# A nanobody against the sheet and helix of a Streptomyces Aha1 family protein

The surface this nanobody covered ran from an exposed β-strand and its neighbours across to a helix, with lysines and arginines in both regions. It belonged to an Activator of HSP90 ATPase 1 family protein from Streptomyces, whose sequence here may be a single domain. All structures and effects on binding were a model's predictions, presumably reasonable, but never measured.

Target sequence: MPVGLTQDAGWEIGVSKTLPLPVAVVWDFLMSPEGLSLWLGPGAALPAEGDAALRSLRPRDRVRLSYGETVLQVAVSPAGDGRTVLRFHQEHMESAEERERQRAHWKGVMATIVRRVGE

Starting nanobody: QVQLQESGGGLVQAGGSLRLSCAASERLSDLEAMGWFRQGPGKEREFAAAILRLGGTTYYADSVKGRFTISRDNDKNTVYLQMNSLKPDDTAVYYCAAEDILNDGGPYDAGEYDYWGQGTQVTVSS

The predicted pose of the binder on its target:
């Protein structure tokens, strides 16, 4: 199979970065109004509890939501020494071209988050 | 942004050893992955070895497994490729690659690395 193509999830991409901050700090930033605006778009909020678009939410762990015709997961996990792995994963994209556009997008989002939390 | 400089290439006889170095302009703790790719005469660029920052996990192409060892020295911002039991088929330009945001495509695909060195020639004579 080509890189990024899966049997069950279509085209997918994940990007991750280890941050020098505890899980709780990273998660709380991601769920703040500022954080949500960075990764979900200006003025965005998570879908309401009970909305089918909010597929699952485990605080301080991961959130999984409908993202247009795709599925987006944002996850945090401990990386030792008070550090956190932050991961964005998107699946069910229709083409390799869309995957590459989203790869570039999530790398940009991640770079912005890294700068903001390093202030 | 990330600049990489390889060194240590050269001419070596079959069965010999060589150590390549790749100096990074950023601290290695700010890079999620580093790897080595190679391109032999008339061939496509191919994966040789990689090391991930988290856990220090290493990966090797089957063609070099057991003969090549990737390692890093965070104090010197340098990644090494120790090449032992060299064969004429190992003749190639060796490229250092790095990625500051890890992709799920895994360490094997050159397209998943955004930063590249200029390459260093390794020639293995019989």
């Amino acid at each position: 199979m080509p890189v990024g193509l899966t049997q069950d999830a279509g085209w997918e991409i994940g990007v991750s970065k280890t941050l020098p901050l505890p899980v709780a700090v990273v998660w709380d930033f991601l769920m703040s109004p500022e954080g949500l605006s960075l990764w979900l778009g200006p003025g965005a909020a998570l879908p309401a509890e009970g909305d089918a678009a909010l597929r699952s939410l485990r605080p301080r762990d991961r959130v999984r939501l409908s993202y247009g015709e795709t599925v987006l997961q944002v996850a945090v996990s401990p990386a030792g020494d008070g550090r956190t792995v932050l991961r964005f994963h998107q699946e069910h994209m229709e083409s390799a071209e869309e995957r590459e556009r989203q790869r570039a997008h999530w790398k940009g989002v991640m770079a912005t988050i890294v700068r903001r939390v390093g202030e | 942004q990330v600049q990489l400089q390889e060194s240590g290439g050269g001419l070596v006889q079959a069965g010999g050893s060589l150590r390549l170095s790749c100096a990074a302009s950023e601290r290695l703790s700010d890079l999620e992955a580093m790897g080595w790719f190679r391109q032999g005469p008339g061939k496509e660029r191919e994966f040789a070895a990689a090391i991930l920052r988290l856990g220090g996990t290493t990966y090797y192409a089957d063609s070099v497994k057991g003969r090549f060892t990737i390692s890093r020295d965070n104090d010197k911002n340098t990644v090494y490729l120790q090449m032992n039991s060299l064969k004429p088929d190992d003749t190639a330009v060796y490229y250092c690659a790095a990625e500051d945001i890890l992709n799920d495509g895994g360490p094997y695909d050159a397209g998943e690395y955004d930063y590249w060195g200029q390459g260093t020639q390794v020639t293995v004579s019989s």

Numbering runs sequentially along each chain and follows no antibody scheme. At the start, the binder's CDR3 lay along the target strand from Gly14 to Lys17 and reached the helix, where the binder's Ile101 packed against Lys107, Met110 and Ala111. CDR1 and CDR2 gathered around the target's Lys17 and Thr18. Each trial made one swap in the best design so far, the incumbent.

## CDR3 at the helix and CDR2 on the sheet

Glutamate in place of the binder's Asn103 probably made binding much tighter, by the model's reckoning. The asparagine had only grazed the target, whereas the glutamate packed against the target's Arg103 and formed salt bridges with it and Lys107. Elsewhere, the binder's Glu99 lost its bridge to Lys107, Asp114 its bridge to Arg103, and Arg53 a hydrogen bond to Thr18. Closer engagement of the helix presumably outweighed these losses, though packing and charge could not be separated here. This design became the incumbent.

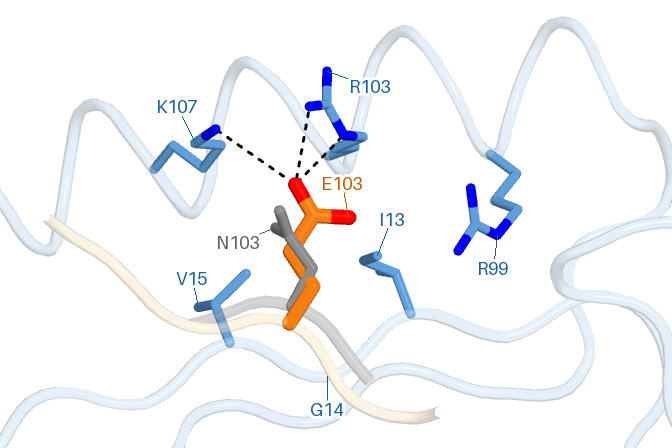
Glutamate (orange) in place of the binder's Asn103 (gray), with target residues in blue, including Arg99, Arg103 and Lys107. In every panel, a dashed line is a polar contact in that particular model; a bond that most other predictions lack is treated as absent in the text.

With glutamine in place of Leu54 in CDR2, predicted binding was comparable. The leucine had rested on the target's Ala79, and the glutamine rested on Val85 instead, while the binder's Glu32 gained a hydrogen bond to Thr18. Trading one small hydrophobic contact for another apparently mattered little, and the incumbent stayed.

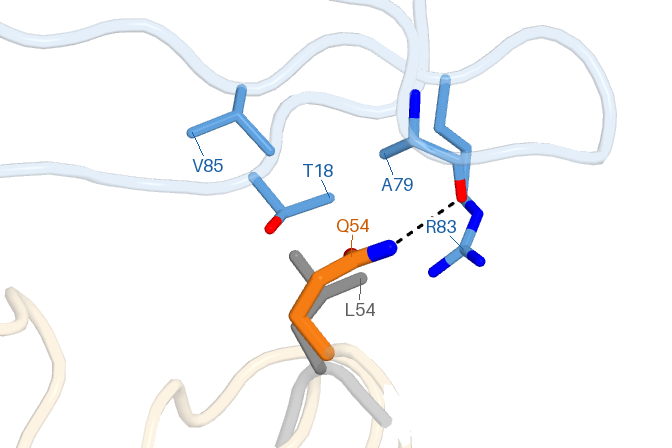
Glutamine in place of the binder's Leu54, with the target's Thr18, Ala79, Arg83 and Val85.

## The far end of CDR3

According to the structural model, isoleucine in place of the binder's Asp114 sharply decreased binding. The aspartate had formed a salt bridge with the target's Lys107, which a hydrocarbon side chain cannot do. The model could not place the variant reliably, so the lost charge pair was only a likely cause. The aspartate was kept.

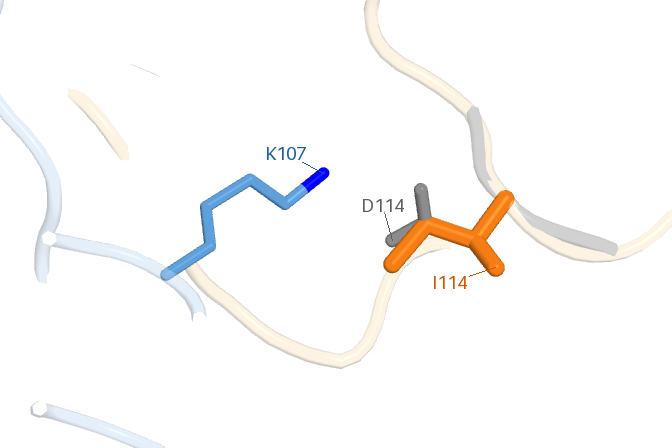
Isoleucine in place of the binder's Asp114, laid onto the earlier design's pose beside the target's Lys107.

## Along the exposed strand

Phenylalanine in place of the binder's Asp104 probably left a far weaker binder, the model suggested. The aspartate had packed against the target's Gly14, hydrogen-bonded to it backbone to backbone, and formed a salt bridge with Arg87. No dependable pose emerged for the variant, which was dropped. The ring removed the charge and may also have been too bulky for such a close approach to the strand.

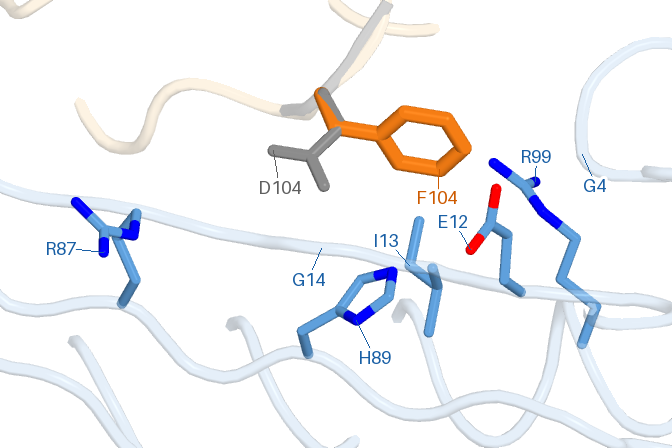
Phenylalanine in place of the binder's Asp104, near the target's Glu12, Gly14, Arg87 and His89.

When aspartate was put in place of the binder's Leu102, binding was expected to be much poorer. The leucine's contact had been a main-chain hydrogen bond with the target's Ser16, which aspartate could in principle also make. Yet the variant's position on the target was uncertain, and the contacts did not explain the loss. The leucine stayed.

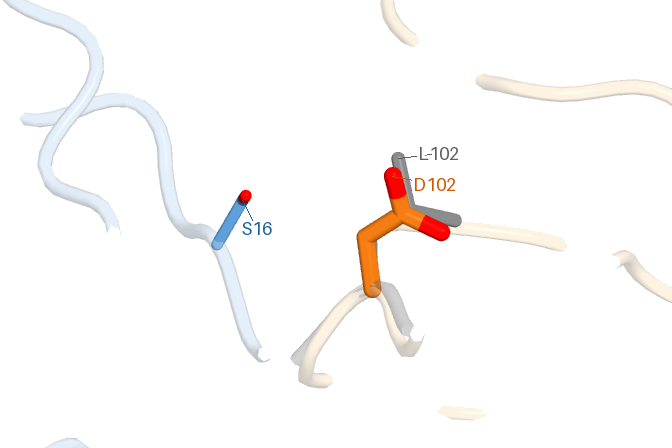
Aspartate in place of the binder's Leu102, beside the target's Ser16.

The model had glycine in place of the same Leu102 greatly decreasing binding too. The main-chain bond to Ser16 survived, but the binder's Ile101 came off the target's Val15, and Glu32 lost its salt bridge to Lys17. Hydrogen bonds from the binder's Glu32 and Arg53 to Thr18 were also rearranged. One reading was that the leucine side chain helped hold the loop in a shape that positioned its neighbours. The swap was discarded.

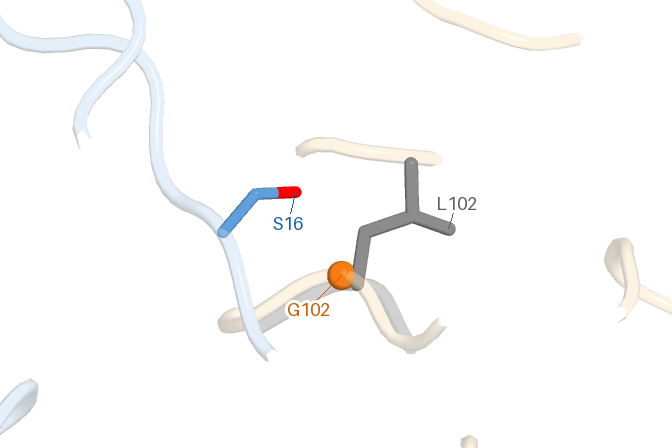
Glycine in place of the binder's Leu102, beside the target's Ser16.

Leucine in place of Glu32 in CDR1 probably loosened the predicted binding a great deal. The glutamate had packed on the target's Lys17, paired with its charge and hydrogen-bonded to the backbone of Thr18. Leucine could offer only the packing, which plausibly explained why the model found no convincing arrangement. The incumbent was unchanged.

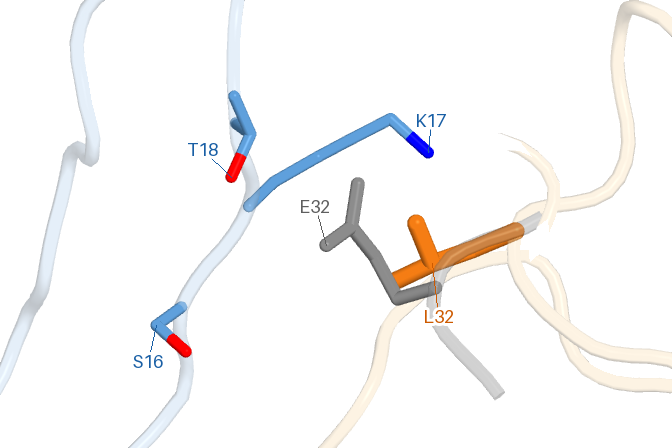
Leucine in place of the binder's Glu32, with the target's Ser16, Lys17 and Thr18.

## CDR3 and the target's arginines

With aspartate in place of the binder's Glu112, binding was predicted to be better. In the incumbent, the glutamate had offered just a backbone hydrogen bond to the target's Lys107. The aspartate, shorter by a methylene, formed a salt bridge with the target's Arg103, and the binder's Glu32 picked up a hydrogen bond to Thr18. Since the charge was the same, the gain seemed to come from its placement. This became the incumbent, carrying Glu103 and Asp112.

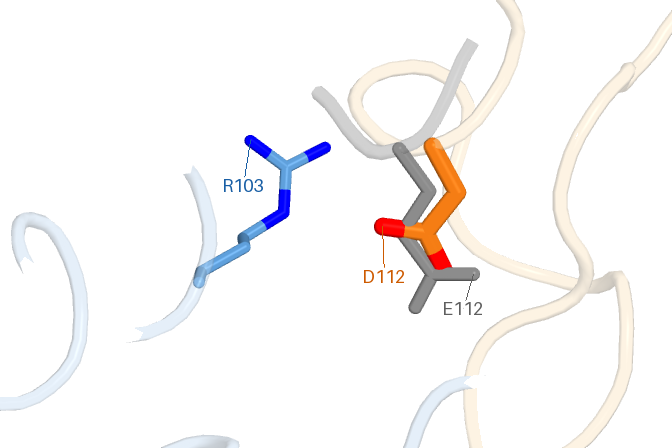
Aspartate in place of the binder's Glu112, beside the target's Arg103.

In the structural model, tryptophan in place of the binder's Asp104 cut binding severely. The aspartate had still been lying against the target's Gly14 and pairing with Arg87, and its replacement gave no trustworthy complex. As with phenylalanine, either bulk or lost charge could have been responsible. The aspartate remained.

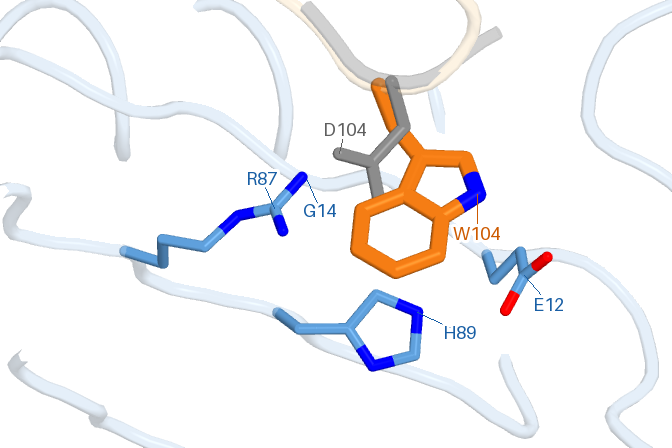
Tryptophan in place of the binder's Asp104, with the target's Glu12, Gly14, Arg87 and His89.

## Around the target's lysines and Ser16

Serine in place of the binder's Asp100 probably weakened binding, going by the prediction. Serine kept the backbone hydrogen bond to the target's Lys17 but gave up the salt bridge with it. The binder's Arg53 was no longer close to that lysine's like charge, a relief that apparently did not compensate. The swap was not kept.

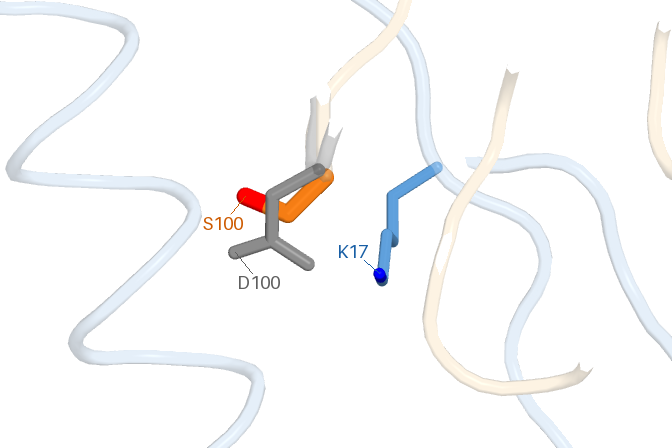
Serine in place of the binder's Asp100, beside the target's Lys17.

If arginine stood in place of the binder's Asp114, the expected binding was far poorer. A positive group replaced the partner of the target's Lys107, and the model could not settle on a pose. Repulsion may have contributed, but the loss of the salt bridge was what this swap shared with isoleucine. Asp114 stayed.

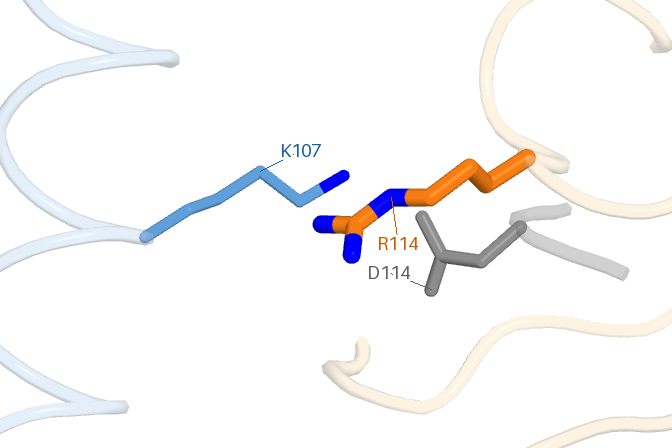
Arginine in place of the binder's Asp114, beside the target's Lys107.

According to the model, threonine in place of the binder's Leu102 reduced binding drastically. The variant could not be placed with confidence, so the fate of the main-chain bond to the target's Ser16 was unknown. Aspartate, glycine and threonine all lacked leucine's large hydrophobic side chain, which fitted a role in supporting the loop without proving it. Leucine was retained.

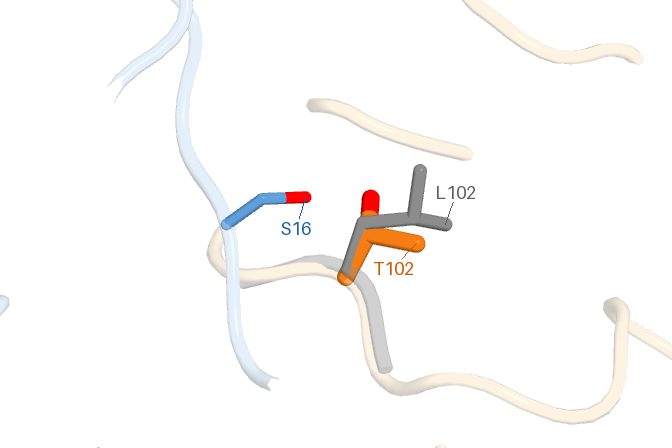
Threonine in place of the binder's Leu102, beside the target's Ser16.

Tyrosine in place of Asp30 in CDR1 probably gave a weaker binder, as modelled. Both residues made the same backbone hydrogen bond to the target's Lys17, and the binder's Arg53 no longer sat near that lysine. These contacts did not account for the decline, although removing an acid near a basic patch might have. The incumbent stood.

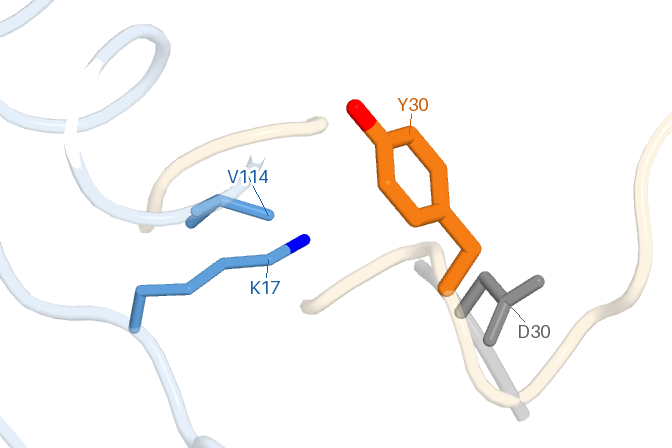
Tyrosine in place of the binder's Asp30, with the target's Lys17 and Val114.

## The helix face and the CDR1 contact

With valine in place of the binder's Glu103, the predicted binding was better. Valine gave up the salt bridges to the target's Arg103 and Lys107 but still packed on Arg103, and the binder's Ile101 regained its contact with Ala111. Packing against the arginine, whose stem is hydrocarbon, was what glutamate and valine shared and asparagine had lacked, so it may have mattered more than charge. The binder's Asp112 and Asp114 were also there to pair with those basic residues. This design became the incumbent.

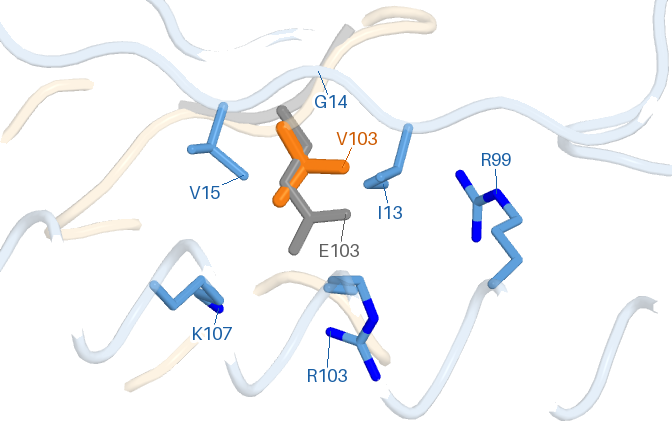
Valine in place of the binder's Glu103, with the target's Val15, Arg99, Arg103 and Lys107.

The structural model indicated that arginine in place of the binder's Glu32 greatly decreased binding. The glutamate had packed on the target's Lys17 and Thr18, forming a salt bridge with the lysine and hydrogen bonds with the threonine. Arginine yielded no credible pose. Like leucine, it removed the carboxylate that presumably secured this spot, and it added a like charge as well. Glu32 was kept.

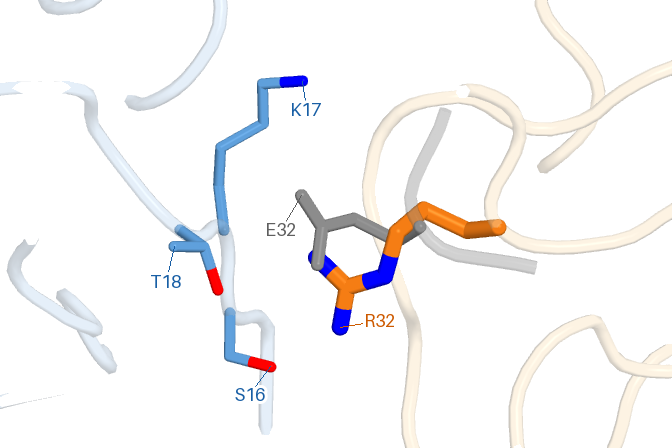
Arginine in place of the binder's Glu32, with the target's Ser16, Lys17 and Thr18.

## The whole interface

The best design overall carried valine in place of Asn103 and aspartate in place of Glu112. It had a confidently modelled interface and was predicted to bind far better than the starting nanobody.

Final nanobody: QVQLQESGGGLVQAGGSLRLSCAASERLSDLEAMGWFRQGPGKEREFAAAILRLGGTTYYADSVKGRFTISRDNDKNTVYLQMNSLKPDDTAVYYCAAEDILVDGGPYDAGDYDYWGQGTQVTVSS

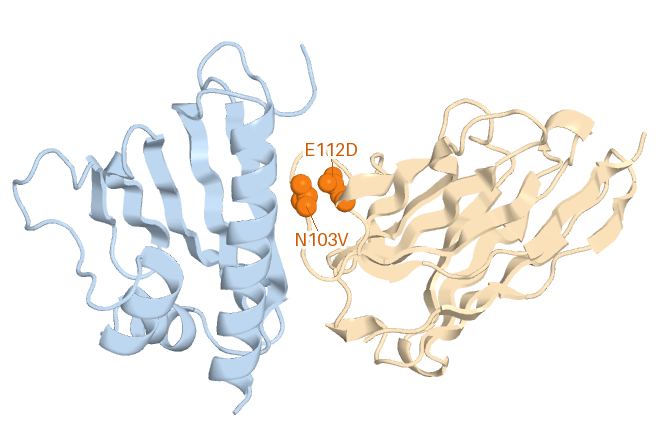
The final complex, with the target pale blue, the binder pale orange and the side chains that differ from the start as orange spheres.

For this target, the predictions favored acids placed against its basic residues: the binder's Glu32 and Asp100 at Lys17, Asp104 at Arg87, Asp112 at Arg103, and Asp114 at Lys107. Aspartate was also preferred to tyrosine at binder position 30, while position 54 accepted leucine or glutamine.

Between the acids, they favored a hydrophobic stretch of CDR3. The binder's Ile101, never varied, packed between the target's Val15 and the helix, Leu102 paired with the Ser16 backbone, and Val103 lay against the target's Arg103 with no need of a charge. The swaps to avoid, on these predictions, were hydrophobic or positive residues at binder positions 32 and 114, aromatic rings at 104, small or polar residues at 102, and loss of the acid at 100.